# Mutations in a minibinder against a bacterial NIPSNAP domain-containing protein

Target, a bacterial NIPSNAP domain-containing protein: MSAEVKTLDELAVGRTVELKIYQVKDGRWSEFLRCWRAVAALRQAAGFCIDFAVADVPGRRFIWAVSTASDFTEENVKYLSGDDRRAANVISDFIERFEIPKVIEIPIAPKNDGRP

Starting minibinder, 92 residues: MKIKIDGVEIRIVGERRISKKLLKKLVKALKEIAEEHNFEMSDVVYFVKMPNGEIHALLPVNDGEEEYVIKIQLSEDLKEIVGYEVQLSRNF

Predicted starting complex, target first:
Amino acid sequence: MSAEVKTLDELAVGRTVELKIYQVKDGRWSEFLRCWRAVAALRQAAGFCIDFAVADVPGRRFIWAVSTASDFTEENVKYLSGDDRRAANVISDFIERFEIPKVIEIPIAPKNDGRP
Amino acid sequence: MKIKIDGVEIRIVGERRISKKLLKKLVKALKEIAEEHNFEMSDVVYFVKMPNGEIHALLPVNDGEEEYVIKIQLSEDLKEIVGYEVQLSRNF
């Protein structure tokens, strides 16, 4: 059976997340991260899961992903409409550009190394 | 549930007892706000209970440069529009 069929099946069962790719302004990592932690707290308070967050320091990129068990679009509109959310917009002062694609998580088989 | 009024598709989320009379008032108000701000309207309006207990009709919009949400506050009995505001909604 072809690898293409297995690959399509993996895409069909993968959960959808919203990926966020920020290009951080030169010399502004500290300010960006302080603001990002406030954004992350608001996301969690609104019921979103933060699936991961990573920094590519030499490339000045910050990449993170959020998801929800509910309808993402509906929960995101409610989140973006919150009064507390208004102050978090300041994070944009430290972002040069960004992309926000929706992506599908690819499951990875657990490692078999020393489990009891 | 989907309802179309004057070319605007309205999807009801969370609140199930929205009168047609209120929906017509909302469509009129949304068109006036969008025209005033030169917004492109989305096809969907969300009726949600906000964390502070207020009931809002939320419409995502944009002006080609930024994204916003029109927030229309409804009375508790869902019969009147109390007020509105437009909030910048950068997707962070």
């Amino acid at each position: 059976m072809s690898a293409e069929v297995k690959t399509l099946d993996e895409l069909a069962v993968g959960r959808t997340v919203e990926l966020k790719i920020y290009q951080v302004k030169d010399g502004r990592w500290s300010e960006f991260l302080r603001c990002w932690r406030a954004v992350a707290a608001l996301r969690q308070a609104a019921g979103f899961c933060i699936d991961f967050a990573v920094a590519d320091v030499p490339g000045r990129r910050f990449i993170w992903a959020v998801s929800t068990a509910s309808d993402f679009t509906e929960e995101n509109v409610k989140y973006l409409s919150g009064d507390d959310r208004r102050a978090a917009n300041v994070i944009s002062d430290f972002i040069e550009r960004f992309e926000i694609p929706k992506v599908i998580e690819i499951p990875i088989a657990p490692k078999n190394d020393g489990r009891p | 549930m989907k309802i179309k009024i004057d070319g605007v598709e309205i999807r009801i989320v969370g609140e199930r007892r929205i009168s047609k009379k209120l929906l017509k008032k909302l469509v009129k108000a949304l068109k006036e706000i969008a025209e005033e701000h030169n917004f492109e309207m989305s096809d969907v309006v969300y009726f949600v209970k906000m964390p502070n207990g207020e009931i809002h009709a939320l419409l995502p919009v944009n002006d080609g440069e930024e994204e916003y949400v029109i927030k229309i506050q409804l009375s508790e009995d869902l019969k009147e529009i109390v007020g509105y505001e437009v909030q910048l909604s950068r997707n962070f």

The binder's strands lie against a target helix bearing E74, V77, K78, L80 and S81. At the binder's C-terminus, N91 hydrogen bonds to target E18, R43 and N76, while F92 sits among target Y22, I91, S92, I95 and F98. All structures and changes in binding described here are computed, not measured. Each round mutates the running best, initially the starting binder.

Round 1. M50K/P60R/R90K alters strands 3, 4 and 6, where M50 touches target S81, P60 touches target V77, and R90 hydrogen bonds to target R85 and S92. With these mutations, predicted affinity climbs, and the variant becomes the running best. K50 bonds to the target S81 backbone, R60 has no stable partner, and the K90 backbone bonds to target R85 and N89. The new hydrogen bonds may help, but no mutation can be credited individually.

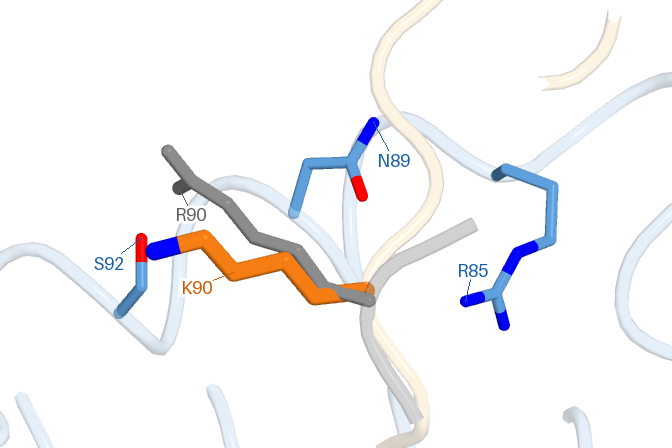
R90K beside target R85, N89 and S92, with the old side chain gray, the new one orange and target residues blue. Only one of the repeated predictions is pictured each time, with dashes for its possible hydrogen bonds; the text follows the consensus of the predictions, so the two can differ.

Round 2. G14E/R60L/S89K changes two residues without lasting target contacts, plus S89 in strand 6, which hydrogen bonds to target L80 and R85. The variant is predicted to bind far worse and is dropped. Its placement is uncertain, though a lysine near target R85 could be repelled.

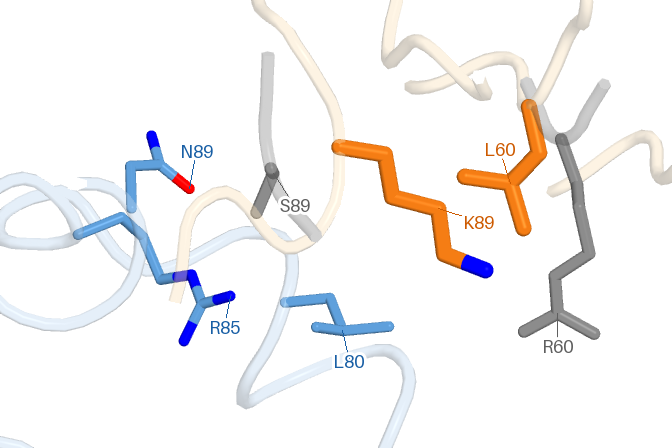
S89K and R60L laid onto the earlier pose, with target L80, R85 and N89.

Round 3. K50H/E65S/L88I replaces K50, bonded to the target S81 backbone, E65, which grazes target F98, and L88, whose backbone bonds to target N89. The modelled grip is far looser than before. No reliable pose emerges; histidine may fail to reproduce lysine's hydrogen bond, but the cause is unresolved.

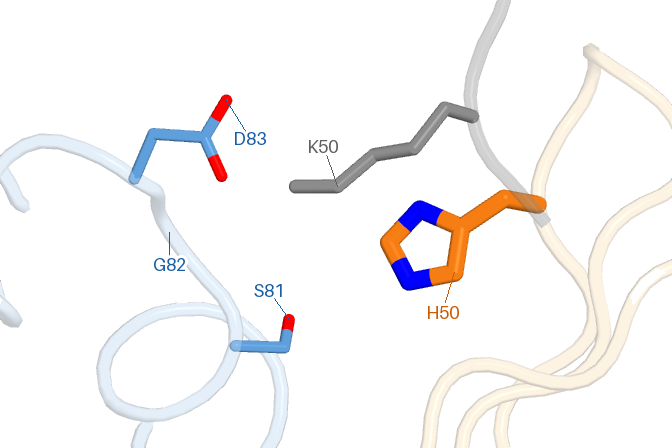
K50H with target S81, G82 and D83.

Round 4. R11M/Y46F/L58K spans strands 2 to 4. R11 has no regular partner, Y46 rests on target T73 and V77, and L58 covers target V77 and L80. Where these mutations are made, computed affinity falls steeply. The bound arrangement is unclear, but burying lysine's charge against hydrophobic side chains is plausibly costly.

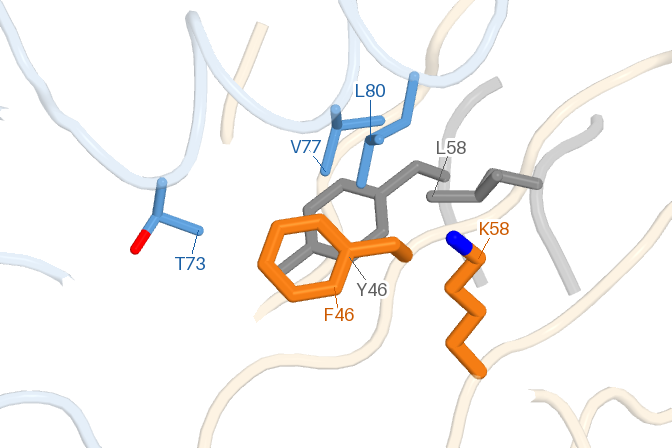
Y46F and L58K with target T73, V77 and L80.

Round 5. V13R/H56Y/F92E affects loop residue V13, against target V77 and K78, H56, bonded to the target S81 backbone, and F92, in the pocket around target Y22 and F98. The variant is expected to bind much worse. It cannot be placed with confidence, and a carboxylate in that largely hydrophobic pocket is one likely liability.

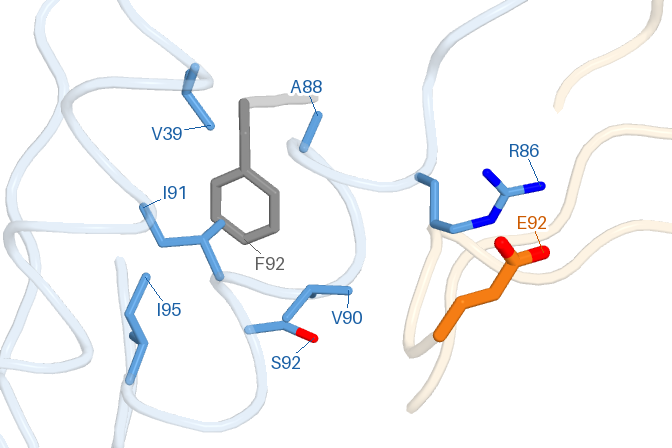
F92E laid onto the earlier pose, with target V39, A88, I91, S92 and I95.

Round 6. R60W/E65N/L88I involves R60, which has no fixed partner, E65, at the edge of target F98, and L88, backbone-bonded to target N89. The predicted grip is much looser than before. None of the new residues holds a consistent target contact. Branching near the backbone at I88 or the bulk of W60 might disturb the fit, though neither is tested alone.

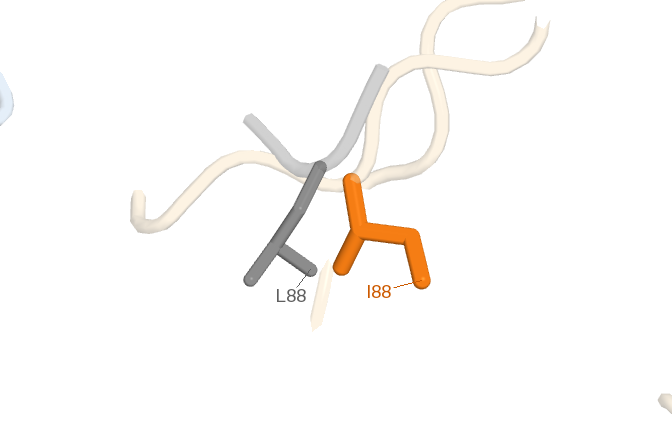
L88I, with the old binder laid onto the new pose and no target residue close enough to draw.

Round 7. R11F/R16Y/L88M replaces the unengaged R11, loop residue R16, which forms a salt bridge with target E74, and L88, next to target N89. With this combination, predicted affinity drops sharply. There is no dependable pose to inspect, but tyrosine cannot keep the salt bridge, which may contribute.

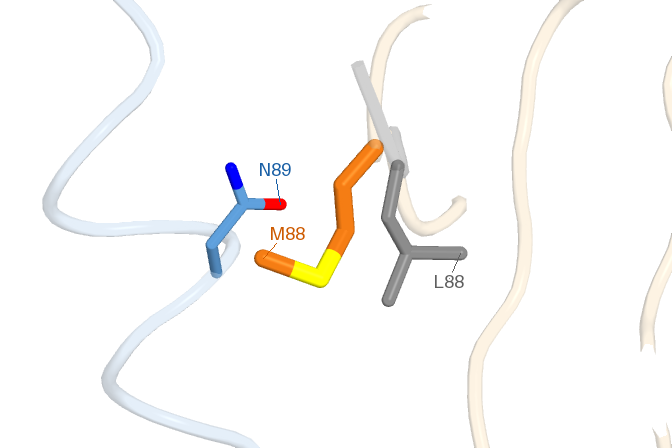
L88M with target N89.

Round 8. V69S/K90H/F92V changes V69, which touches target S81, K90, backbone-bonded to target R85 and N89, and the pocket residue F92. The variant is computed to bind far worse. Its contacts are uncertain; valine may be too small for the space phenylalanine fills, although the other mutations could also matter.

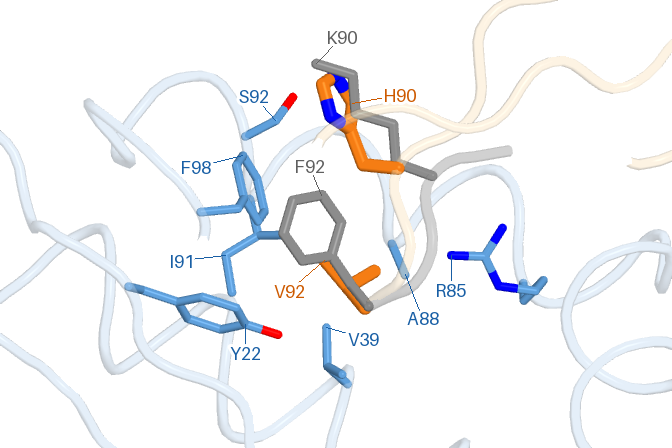
F92V and K90H with target Y22, R85, I91, S92 and F98.

Round 9. V69F enlarges a strand 5 residue lying against target S81. The modelled grip is looser than before, so valine stays. F69 reaches target L80 as well as S81, and binder K71 gains a salt bridge to target D83. However, binder L58 loses target L80 and binder V13 loses target V77, suggesting that the ring disrupts existing packing.

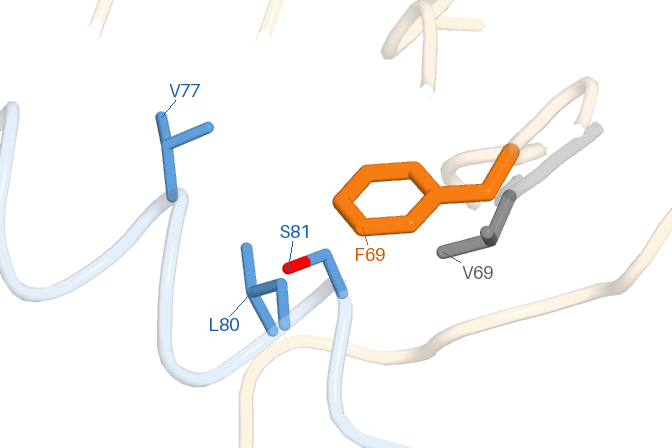
V69F with target V77, L80 and S81.

Round 10. R11Y/Y46F/K71E alters R11, without a steady partner, Y46, on target T73 and V77, and K71, which brushes target D83. Where these mutations are made, expected affinity falls a long way. No trustworthy pose results. E71 might repel target D83, and the effect of removing the Y46 hydroxyl remains unknown, as in round 4.

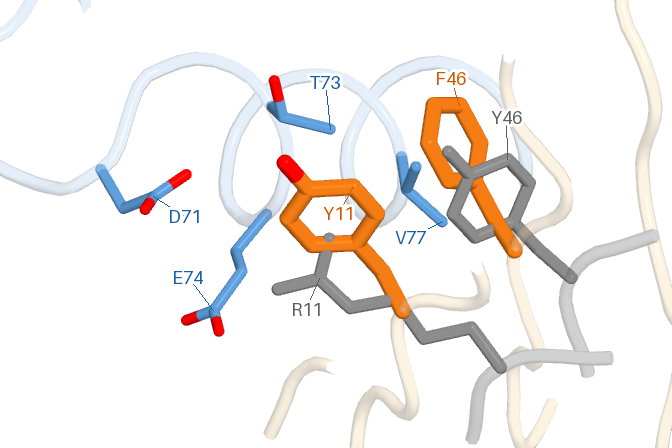
Y46F and R11Y with target D71, T73, E74 and V77.

Round 11. F92M changes only the terminal residue, whose ring contacts target Y22, A88, I91, S92, I95 and F98. The variant is predicted to bind far worse. M92 keeps the backbone bonds to target R43 and Y79 but loses target A88 and S92, while binder S89 and N91 lose contacts with target L80. Hydrophobicity alone appears insufficient: the pocket seems to prefer a broad, rigid ring to a flexible chain.

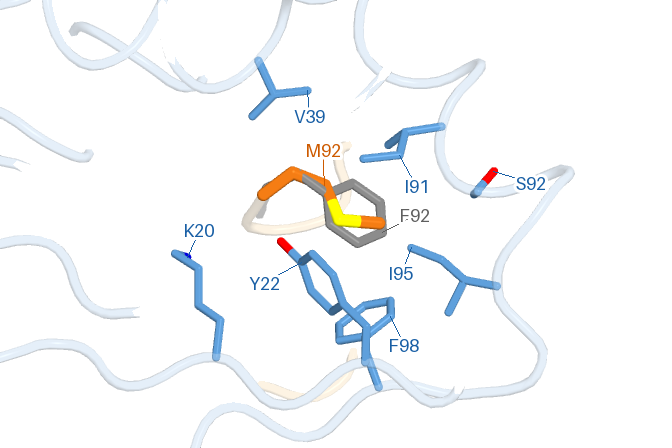
F92M with target Y22, I91, S92, I95 and F98.

Round 12. E67Y replaces a strand 5 glutamate that only skims target L80. The computed grip is tighter than before, and this becomes the running best. Y67 packs against target L80, probably giving the leucine a better neighbour than a charged group. The gain comes despite lost hydrogen bonds from binder L88 and K90 to target N89, and from binder S89 to target L80.

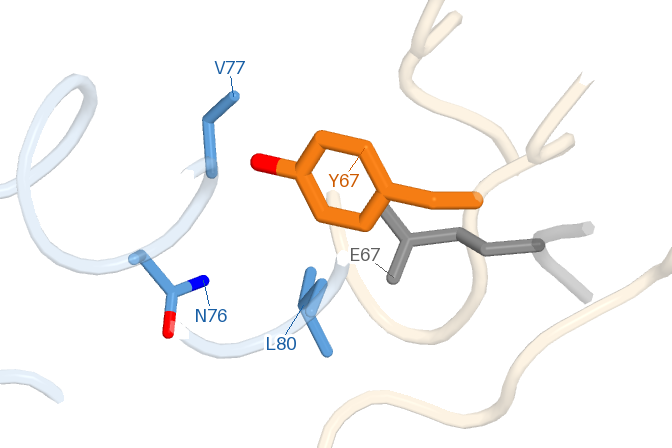
E67Y with target N76, V77 and L80.

Round 13. N52E adds a charge at a loop position with no persistent target contact. Predicted affinity is roughly preserved, and the mutation is not kept. E52 also finds no partner, which probably explains the indifference.

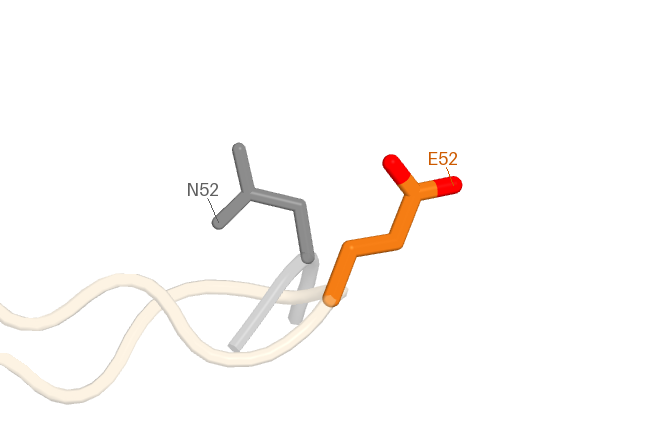
N52E, with no target residue near enough to draw.

Round 14. S89V changes a strand 6 serine now only in marginal contact with target L80 and R85. The variant is expected to bind about equally, leaving the running best unchanged. Valine is just as peripheral and apparently adds little packing.

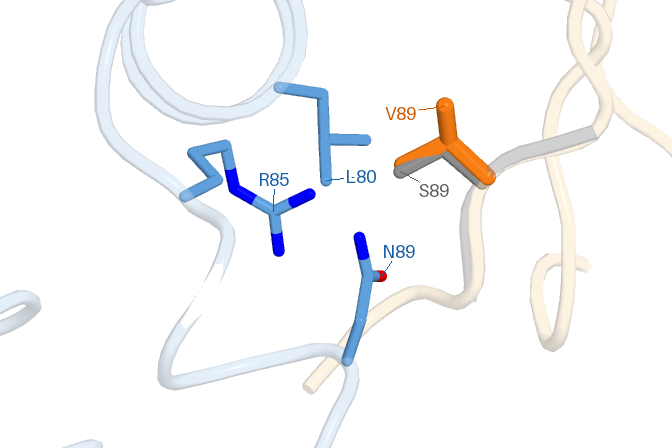
S89V with target L80, R85 and N89.

Round 15. K50M/Y67L/K90I replaces K50, hydrogen bonded to target S81, Y67, on target L80, and K90, which bonds to target R85 and S92 and lies against F98. The predicted grip is far looser than before. The pose is unresolved, but losing both lysines' side-chain hydrogen bonding and the tyrosine's broad surface could each contribute.

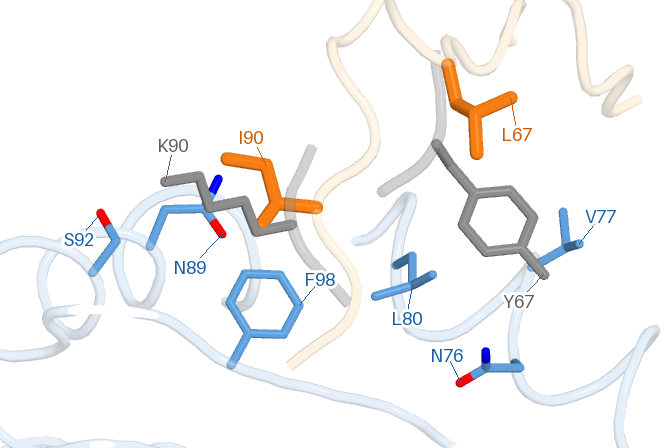
K90I and Y67L with target V77, L80, S92 and F98.

Round 16. Y46W/E65L/S89V alters Y46, on target T73 and V77, E65, now against target F98, E99 and I100, and S89, loosely beside target L80 and R85. With these mutations, modelled affinity climbs, giving a new running best. W46 additionally reaches target E74, while L65 keeps its packing and removes a negative charge beside target E99. Since S89V alone changes little, the larger ring, the leucine or both probably supply the gain.

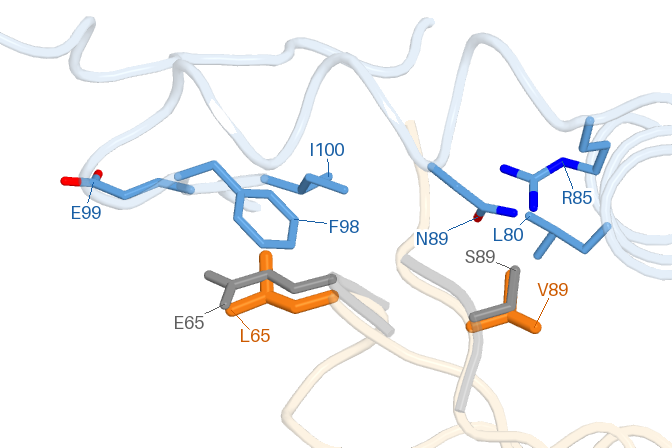
E65L and S89V with target L80, R85, F98, E99 and I100.

Round 17. H56Y/V89G/N91F changes H56, bonded to target S81, V89, grazing target L80 and R85, and N91, which hydrogen bonds to target E18, K20, R43 and N76. The variant is predicted to bind much worse. Y56 touches target S81 and bonds to D83, G89 skims target N89, and F91 rests on target N76 and L80 without asparagine's hydrogen bonds. Losing that polar network is a likely cause, although glycine may also loosen strand 6.

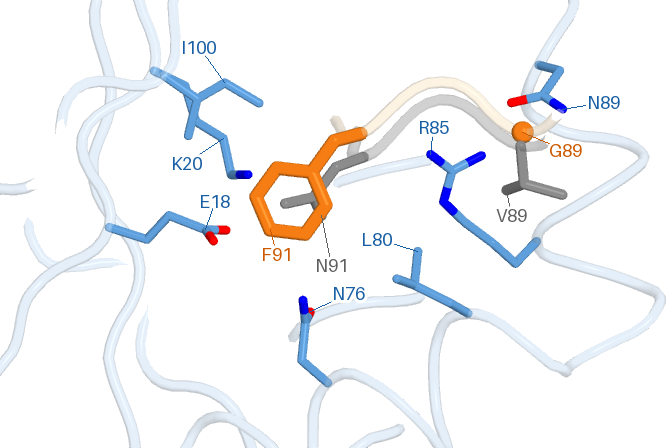
N91F and V89G with target E18, K20, N76, L80 and N89.

Round 18. V13A shortens a loop residue touching target E74 and K78. The computed grip is about as tight as before, and valine is retained. A13 keeps only target K78, while binder V48 gains target V77 and binder L58 loses target S81. The extra bulk of valine seems to matter little.

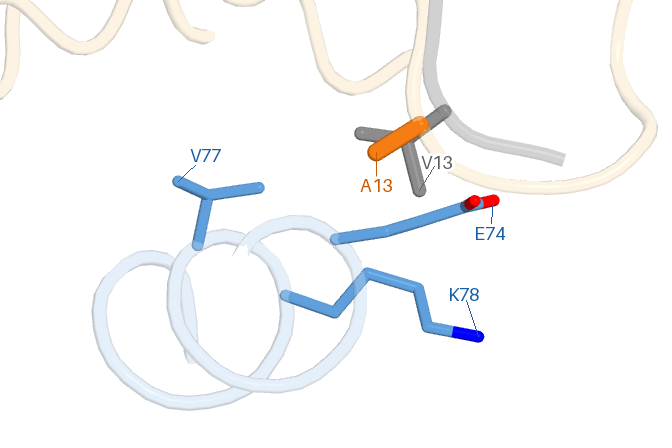
V13A with target E74, V77 and K78.

The overall best is the round 16 design, carrying Y46W/M50K/P60R/E65L/E67Y/S89V/R90K. It is predicted to bind far better than the start, with a confidently modelled interface.

Final sequence: MKIKIDGVEIRIVGERRISKKLLKKLVKALKEIAEEHNFEMSDVVWFVKKPNGEIHALLRVNDGLEYYVIKIQLSEDLKEIVGYEVQLVKNF

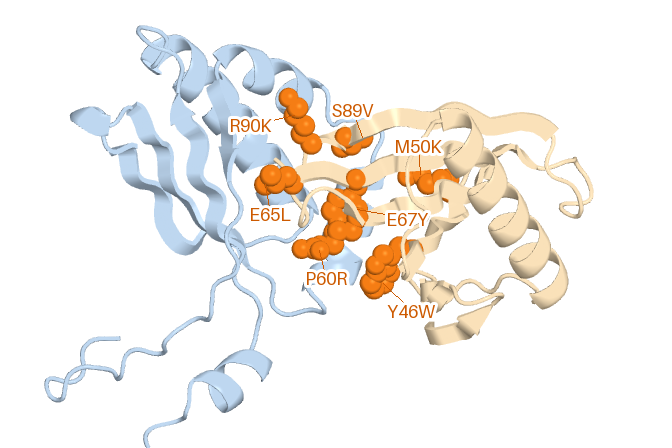
The final complex, with the target pale blue, the binder pale orange and side chains that differ from the start as orange spheres.

The predictions favor a binder whose C-terminus pairs a small polar residue with an aromatic one: N91 to hydrogen bond with target E18, R43 and N76, and F92 to fill the pocket around target Y22, I91, I95 and F98. Along the target helix, they favor aromatic or hydrophobic cover from binder W46, L58 and Y67 over target V77 and L80, with binder K50 and H56 hydrogen bonding to target S81. Binder L65 offers a nonpolar surface to target F98 and I100, and binder K90 combines packing on target F98 with a bond to target S92. Among these preferences, only F92 and Y67 have the support of single mutations; the rest are inferred from contacts and combined changes.

The predictions disfavor methionine at binder position 92 and phenylalanine at 69. Less directly, they argue against charge at 58 or 92, a small side chain at 92, and hydrophobic replacements for the polar residues at 50, 90 and 91. The substitutions N52E, S89V and V13A each make little predicted difference.